Antibody variants against the ribonuclease P protein

An arginine projects from a loop of the target, the ribonuclease P protein component of Gammaproteobacteria, and meets acidic side chains from both chains of the starting antibody Fv. The site also holds several lysines, further arginines and a nonpolar patch of phenylalanine and leucine. All structures and outcomes here come from computer modelling, so they are plausible predictions that no measurement has verified.

Target sequence: MTSYTFTRELRLLTPAQFKSVFSNPIKASSAEITLLAIPNSEQHPRLGLTVAKRYVKRANQRNRIKRVIRDSFRLNQHNIPHLDIVVLVRNGVMEMENAELNKLIEKLWRKLSRRYNG

Starting design: VH: QVQLVQSGAEVKKPGASVKVSCKGSGYNITIGYIHWVRQAPGQRLEWIGEILVIISEKKYNQKFKGRVTLTVDISASTAYMELSSLRSEDTAVYYCARAFLLNIYLHYLDIWGQGTLVTVSS VL: DVVMTQSPLSLPVTPGEPASISCRSSQSLLDDDGDNFLNWYLQKPGQSPQLLIYGASNRASGVPDRFSGSGSGTDFTLKISRVEAEDVGVYYCMQDFHDPDTFGQGTKVEIK

This is the structural model for those sequences.
């Protein structure tokens, strides 16, 4: 049975895990969001999700953005390559409605997969 | 052990450009931001801009509109600030400083370079 | 730009006595999580600035516990419980909530 739960194993949680992604990542970007990724040795992708207060100053907006991205990752987890992925949000992300944000992040998962697979 | 080391003092004429370098050592410069701040003689510190190193994303103080360019050479672990169309009021010590990305909610400047004196005189 | 106003601008102190520096911002630095985006830096004579306090009240690594920060919104205070000779220099408050980042005028602390 295929699970779509966002379990603890799907998360990047430690500074060392984040540092690994930053050293030489595959990149997929838009004006509002950048994905950084490296291959992992797990049987699934992992997500490190950061929403900087400098770019999204309201906590409810940070939580909303995190939730939309996390739900998209969860629902696409079996189609995303086995990568450790860090999400960096930038200016303009707060002004996006949930549907628009979801379309953007889904486009970025596909862009990341194409760049990994060649 | 973590440090930012800047290029040496410069003397320039009005209208020229200056490019100050800032080399990071003891840490991975791609993890975070490099900020640039200046201090004219007897004046307060003034924020110039920042660059998110891993993606070269820049943000500038509008006061410097069109005169400042921030760049980074990741392979050399070095950030650069170029200021063009220099005027006498640009005479200042220019600092680079790090904001470390792993504490992404707070952009405080925890490591500073030693400063680079730029003197603009006719 | 957000104006940061420090008081006093000059603070002669006797070693061993307390010192207090005020910083007022022209706009609130408090976010809806209750975090204040105010930092304190010390620039010792001939040196670059060094971080003392971040987020209004958090001491940076290696900063002695005689330094403390307090305040919220628009009014902030840096206290030195017992001034030492090494504490001389110019203290700056700095806000990083509103664009662009801005600094106070500085408070020169010196031994009298």
């Amino acid at each position: 049975m295929t699970s779509y739960t966002f379990t603890r194993e799907l998360r990047l949680l430690t500074p060392a895990q984040f540092k690994s992604v930053f050293s030489n990542p595959i990149k997929a970007s838009s004006a509002e969001i950048t994905l950084l990724a490296i291959p992992n040795s797990e049987q699934h992708p992992r997500l490190g999700l950061t929403v900087a207060k400098r770019y999204v100053k309201r906590a409810n907006q940070r939580n909303r953005i995190k939730r939309v991205i996390r739900d998209s990752f969860r629902l696409n987890q079996h189609n995303i390559p086995h990568l450790d992925i860090v999400v960096l949000v930038r200016n303009g992300v707060m002004e996006m409605e949930n549907a628009e944000l979801n379309k953007l992040i889904e486009k970025l998962w596909r862009k990341l997969s194409r760049r990994y697979n060649g | 052990q973590v440090q930012l080391v800047q290029s040496g003092a410069e003397v320039k004429k009005p209208g020229a450009s200056v490019k100050v370098s800032c080399k990071g050592s003891g840490y991975n410069i791609t993890i975070g931001y490099i900020h640039w701040v200046r201090q004219a003689p007897g004046q307060r510190l003034e924020w110039i801009g920042e660059i998110l190193v891993i993606i070269s994303e820049k943000k500038y103080n509008q006061k410097f509109k069109g005169r400042v360019t921030l760049t980074v050479d990741i392979s050399a672990s070095t950030a650069y600030m170029e200021l063009s169309s220099l005027r006498s009021e640009d005479t200042a010590v220019y600092y680079c400083a790090r904001a470390f990305l792993l504490n992404i909610y707070l952009h405080y400047l925890d490591i500073w370079g030693q400063g680079t004196l730029v003197t603009v005189s006719s | 730009d957000v104006v940061m106003t420090q008081s006093p601008l000059s603070l002669p102190v006797t070693p061993g006595e307390p010192a207090s520096i005020s910083c007022r911002s022209s706009q609130s630095l408090l976010d809806d999580d209750g975090d204040n985006f105010l930092n304190w830096y010390l620039q010792k004579p001939g040196q670059s600035p060094q971080l003392l306090i971040y987020g209004a009240s958090n001491r940076a690594s290696g900063v002695p516990d005689r330094f403390s920060g307090s305040g919220s919104g628009t009014d902030f205070t840096l206290k030195i419980s017992r001034v030492e000779a090494e504490d001389v220099g110019v203290y700056y408050c700095m806000q990083d909530f509103h664009d662009p980042d801005t600094f106070g005028q500085g408070t020169k602390v010196e031994i009298k």

Numbering runs sequentially along each chain rather than by an antibody scheme, and the loop arginine is target R54. Each trial is compared with the working design, the best design up to that point.

Trial 1. Heavy-chain I31→D + heavy-chain E57→D: a large predicted improvement on the starting design. In CDR-H1, the isoleucine lies against target K19 and F22, while the aspartate touches only K19, where its negative charge plausibly suits the lysine. In CDR-H2, the shorter acid keeps the salt bridge to target R90 and takes over from heavy-chain Y33 as hydrogen-bond partner of target Y55. CDR-H3 also gains nonpolar contacts and a backbone hydrogen bond to target K53. Neither swap can claim the gain alone, and both carry forward.

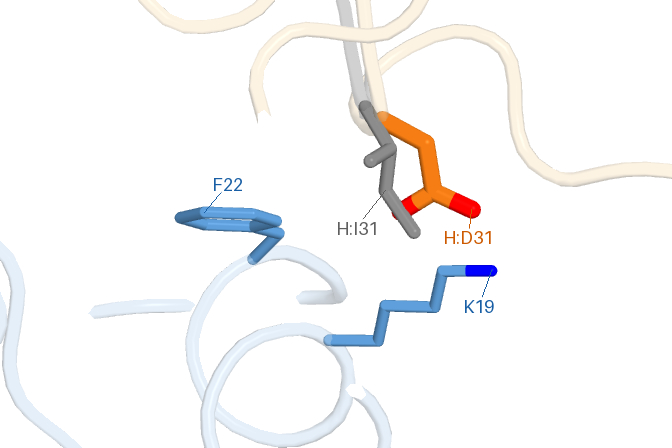
Heavy-chain I31→D beside target K19 and F22, with the old side chain gray, the new one orange and target residues blue. Dashes in these pictures mark polar contacts in a single prediction; only those that persist from model to model count as bonds in the text.

Trial 2. Against the target, the heavy-chain T30→A + heavy-chain F100→D variant is predicted to perform better than the working design. Alanine gives up the threonine's hydrogen bond to the backbone of target F22. In CDR-H3, a phenylalanine with no lasting target contact becomes an aspartate that forms a salt bridge with target K19. The new charge pair may outweigh the lost bond, though the swaps are not tested separately. Both join the working design.

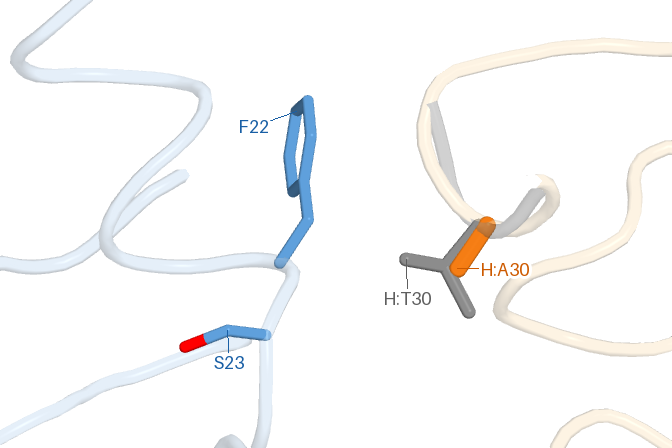
Heavy-chain T30→A with target F22 and S23.

Trial 3. There is reason to expect that heavy-chain K59→R makes binding neither stronger nor weaker. This CDR-H2 lysine places a positive charge close to target R54, and arginine does the same, so any repulsion presumably persists. The lysine stays.

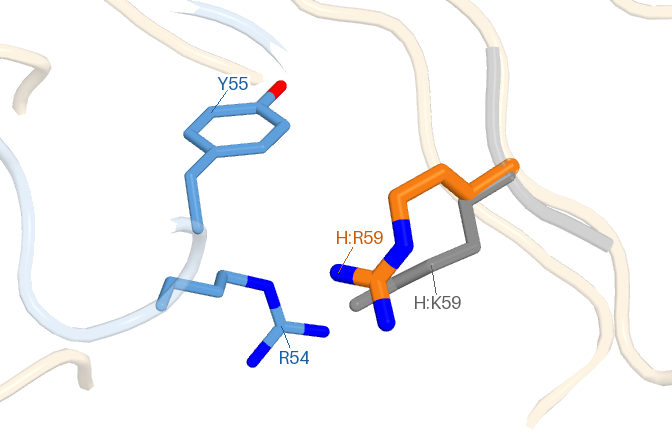
Heavy-chain K59→R with target R54 and Y55.

Trial 4. For the heavy-chain Y105→P + light-chain D101→Y variant, the modelled interface binds worse. Proline still touches target K53, as the CDR-H3 tyrosine does, but heavy-chain contacts with target F22, Y55 and L88 drop away elsewhere. In CDR-L3, a salt bridge to target R54 gives way to a hydrogen bond and packing. Either the lost charge or proline's constraint on the loop could be responsible, and neither swap is kept.

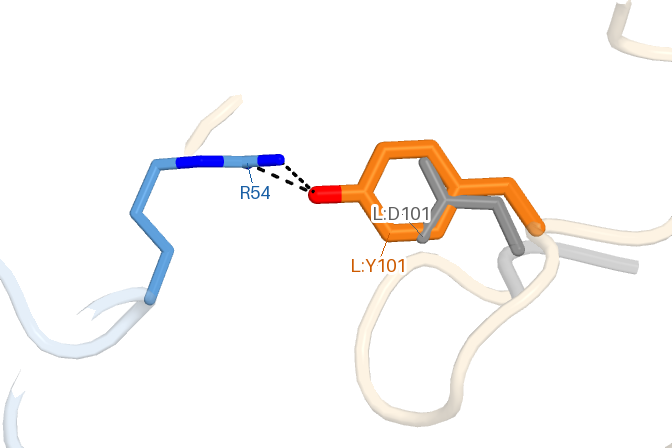
Light-chain D101→Y with target R54.

Trial 5. Heavy-chain Y105→F: a large predicted regression from the working design. The tyrosine rests against target K53, whereas phenylalanine finds no stable contact, and light-chain D33 also stops packing against that lysine. The hydroxyl may help position the ring. It bonds to target K66 in the starting design, but that bond is not seen in the working design, so the contacts only partly explain the loss. Tyrosine stays.

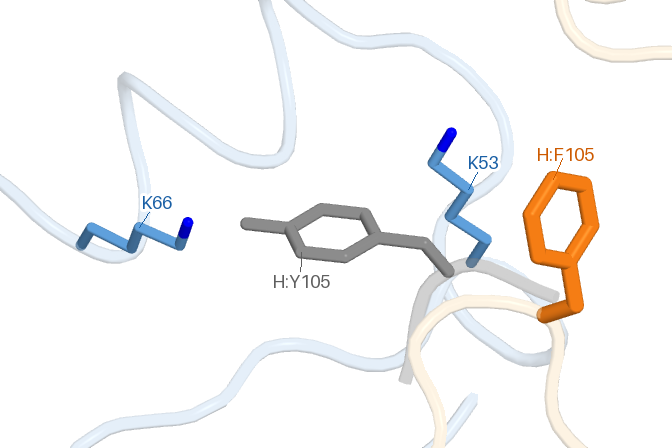
Heavy-chain Y105→F with target K53 and K66.

Trial 6. The heavy-chain E50→K variant is predicted to perform far worse against the target than the working design. The CDR-H2 glutamate lies along target R54 and forms a salt bridge with it. With lysine, no bound arrangement can be modelled reliably, so there are no new contacts to read. Repulsion between lysine and arginine is the likely cause, and the glutamate is retained.

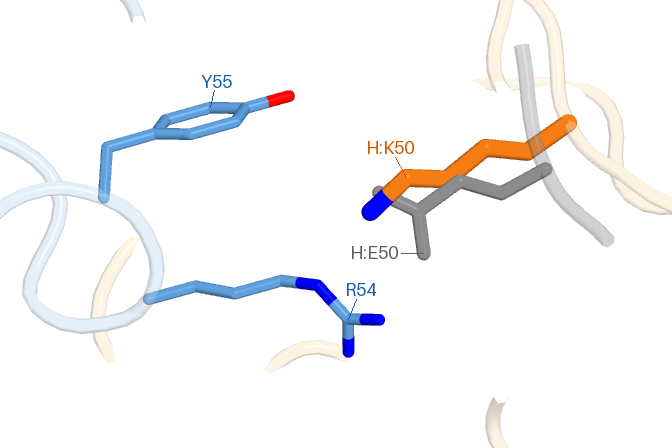
Heavy-chain E50→K with target R54 and Y55.

Trial 7. Heavy-chain Y33→I + light-chain D33→I is expected to weaken binding. The heavy-chain tyrosine leans on target Y55, which isoleucine hardly reaches. In CDR-L1, salt bridges to target K53 and R62 are exchanged for a nonpolar contact with target A59, and elsewhere heavy-chain D100 loses its bridge to target K19. Both the aromatic ring and the charge may matter, but the pair cannot separate them. Both swaps are dropped.

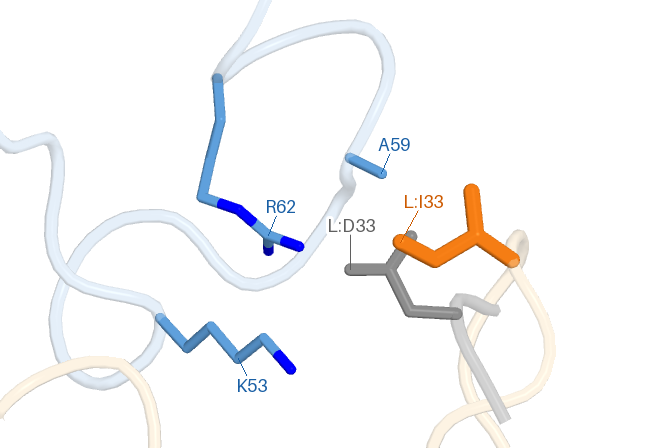
Light-chain D33→I with target K53, A59 and R62.

Trial 8. For the light-chain F37→Q variant, the interface is predicted to bind better. The CDR-L1 phenylalanine presses against target K53, while glutamine only grazes it. Meanwhile light-chain D31 gains packing against that lysine, and heavy-chain Y33 against target R54. Replacing a bulky ring with a flexible polar side chain may let these neighbours settle around the charged loop. The swap enters the working design.

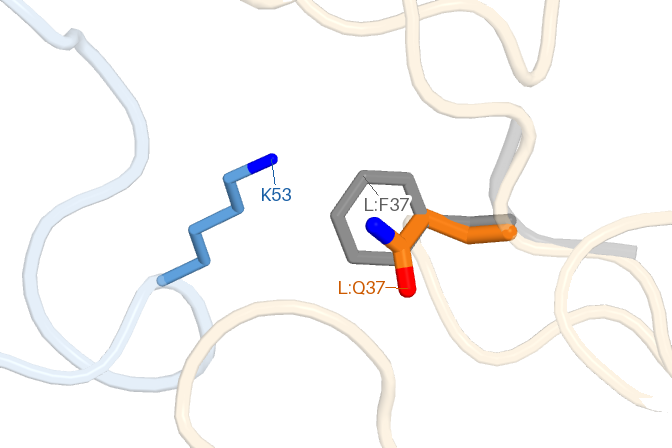
Light-chain F37→Q with target K53.

Trial 9. Heavy-chain L101→A + light-chain D35→Q: a predicted step down from the working design. The CDR-H3 leucine spans target F22 and L88, but alanine scarcely reaches even the first. Neutral glutamine loses the CDR-L1 aspartate's salt bridge to target K53, and the bridge from heavy-chain D100 to target K19 also goes. Poorer nonpolar cover and poorer charge pairing could each contribute. Neither swap carries forward.

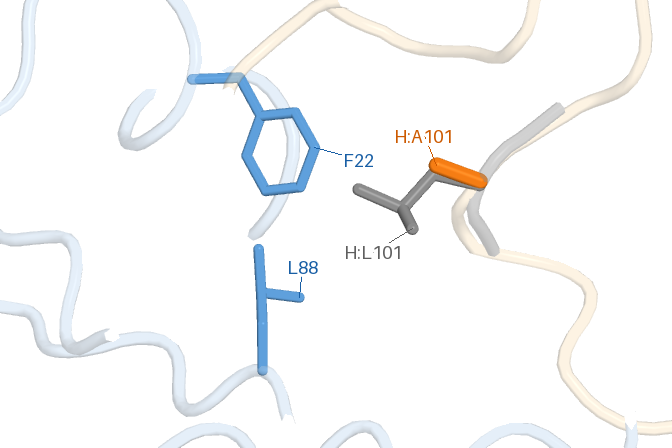
Heavy-chain L101→A with target F22 and L88.

Trial 10. Against the target, the heavy-chain Y33→F + heavy-chain L102→I variant is computed to perform worse than the working design. Phenylalanine preserves the tyrosine's packing with target R54 and Y55. The CDR-H3 leucine fits against target P15, F18, K19 and F22, and isoleucine loses K19 from that set. Heavy-chain D100 and L101 also lose contact with target K19 and L88, respectively. Branching closer to the backbone may disturb this loop, although the missing hydroxyl cannot be ruled out. The working design is unchanged.

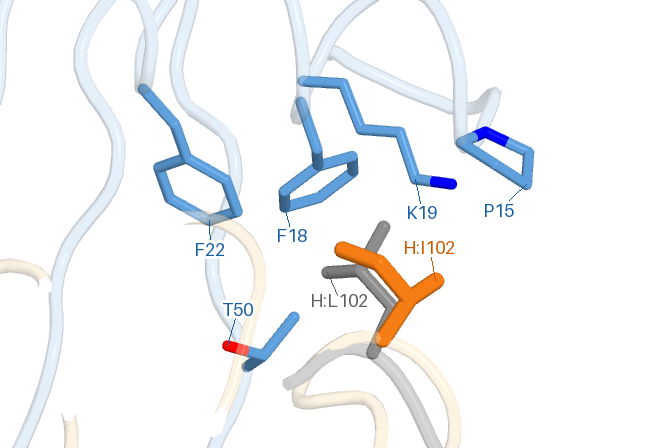
Heavy-chain L102→I with target P15, F18, K19 and F22.

Trial 11. There is reason to expect that heavy-chain D31→I + light-chain D33→E makes binding much weaker. The restored isoleucine touches target F22 as well as K19, but heavy-chain D100 loses its salt bridge, and packing on target R54 and L88 thins. Glutamate keeps the bridges to target K53 and R62, while its packing moves from target K53 to A59. Together with trial 1, this suggests that an acid suits heavy-chain position 31, though neither trial isolates it. Both aspartates stay.

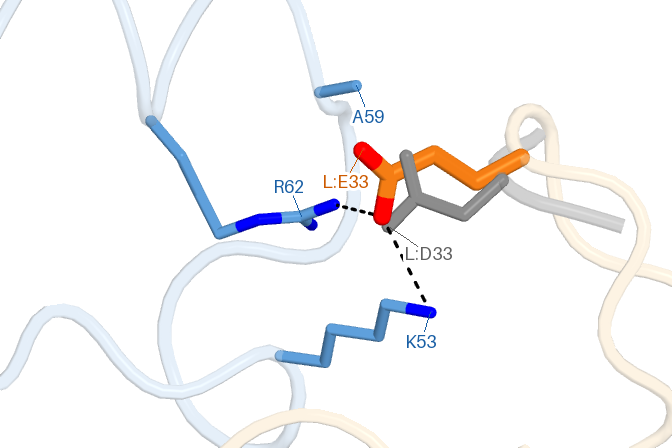
Light-chain D33→E with target K53, A59 and R62.

Trial 12. For the heavy-chain I104→E + light-chain D96→V variant, the modelled interface binds about as well as before. Glutamate keeps the isoleucine's backbone hydrogen bond to target K53, shifts its packing from target A52 to V51, and adds a salt bridge to target K66. Valine bonds through its backbone to target R54, which the aspartate only brushes. These additions bring no clear gain, perhaps because burying a new charge has its own cost. Neither swap is adopted.

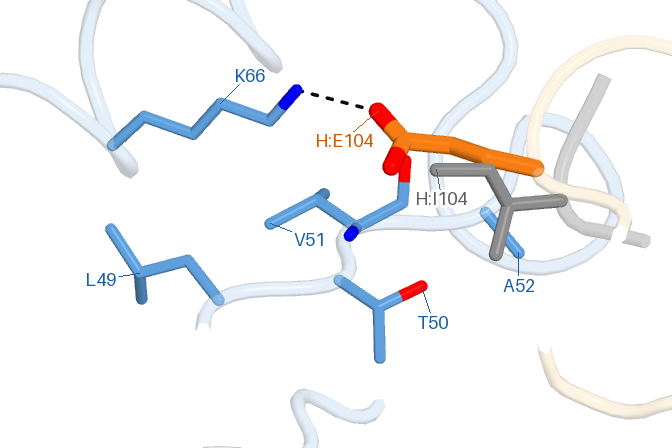
Heavy-chain I104→E with target V51, A52 and K66.

Trial 13. Heavy-chain H107→D: a steep predicted decline from the working design. The CDR-H3 histidine sits against target R54, and aspartate replaces that packing with a salt bridge. Elsewhere, heavy-chain Y33 and L52 lose target Y55, and heavy-chain I55 loses target T34. The arginine already pairs with heavy-chain E50 and light-chain D101, so another acid may crowd negative charges together while removing a supporting ring. Histidine is retained.

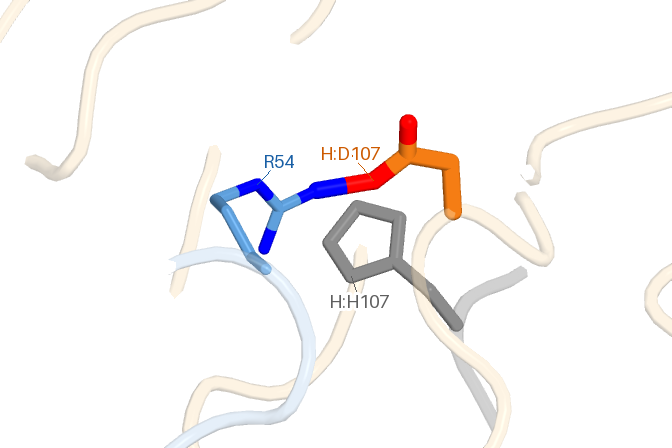
Heavy-chain H107→D with target R54.

Trial 14. The heavy-chain L102→K + light-chain D35→H variant is predicted to fare far worse than the working design. Lysine holds none of the leucine's contacts with target P15, F18, K19 and F22, and heavy-chain packing on target L88 and the bridge to target K19 are lost too. Histidine offers target K53 a hydrogen bond in place of a salt bridge. A positive charge probably suits the largely nonpolar helix face poorly, though the light-chain swap may share the blame. Both are discarded.

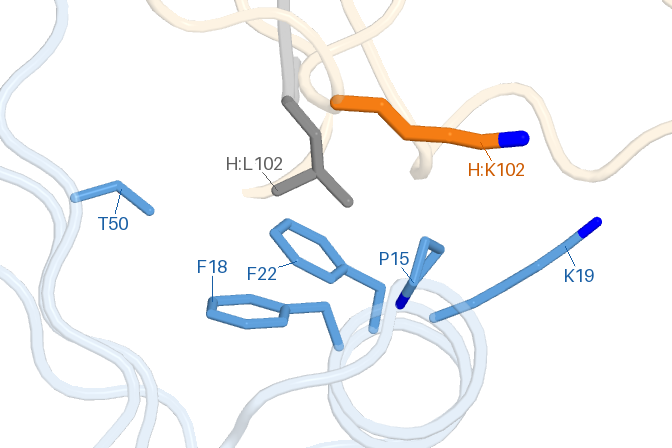
Heavy-chain L102→K with target P15, F18, K19 and F22.

Trial 15. Heavy-chain D57→L is expected to leave binding about the same. The aspartate's hydrogen bond to target Y55 is replaced by leucine packing against target Y55 and R90. Heavy-chain Y33 now supplies the hydrogen bond, while heavy-chain L52 loses touch with the target tyrosine. The exchanges appear to balance, and the aspartate stays.

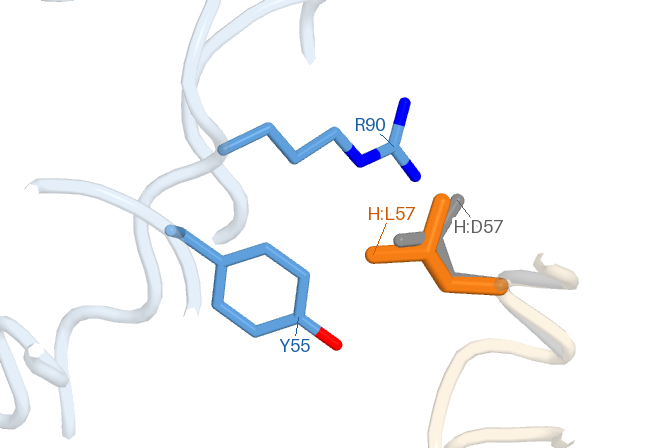
Heavy-chain D57→L with target Y55 and R90.

The best design overall is the working design from trial 8, predicted to bind far better than the start, with a confidently modelled interface. It carries heavy-chain T30→A + I31→D + E57→D + F100→D, together with light-chain F37→Q.

Final design: VH: QVQLVQSGAEVKKPGASVKVSCKGSGYNIADGYIHWVRQAPGQRLEWIGEILVIISDKKYNQKFKGRVTLTVDISASTAYMELSSLRSEDTAVYYCARADLLNIYLHYLDIWGQGTLVTVSS VL: DVVMTQSPLSLPVTPGEPASISCRSSQSLLDDDGDNQLNWYLQKPGQSPQLLIYGASNRASGVPDRFSGSGSGTDFTLKISRVEAEDVGVYYCMQDFHDPDTFGQGTKVEIK

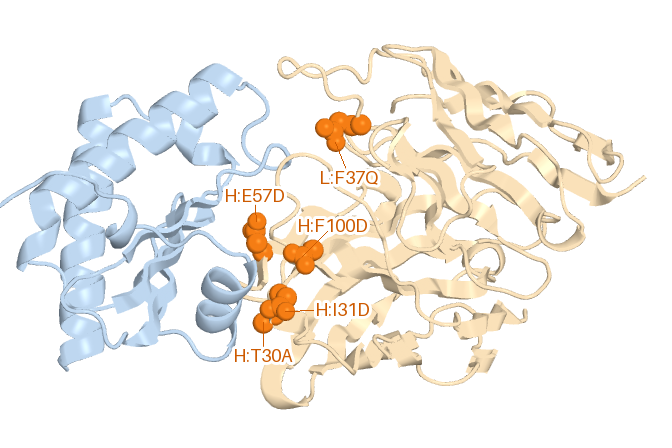
The whole final complex, with the target pale blue, the binder pale orange and side chains that differ from the start as orange spheres.

The predictions favor a binder that meets this target's positive charges with well-placed acids: heavy-chain D31 and D100 at target K19, heavy-chain E50 and light-chain D101 at target R54, and light-chain D31, D33 and D35 around target K53 and R62. They also favor leucines at heavy-chain positions 101 and 102 over the patch around target F22, although much of the evidence for these acids and leucines comes from paired swaps. Single swaps support tyrosine at heavy-chain 105, histidine at heavy-chain 107 and glutamine over phenylalanine at light-chain 37, while heavy-chain positions 57, 59 and 104 appear to tolerate the alternatives tried. The predictions argue against a positive charge at heavy-chain 50 or 102, against shortening or reshaping the two leucines, and against trading the histidine ring for another acid beside an arginine that already has partners.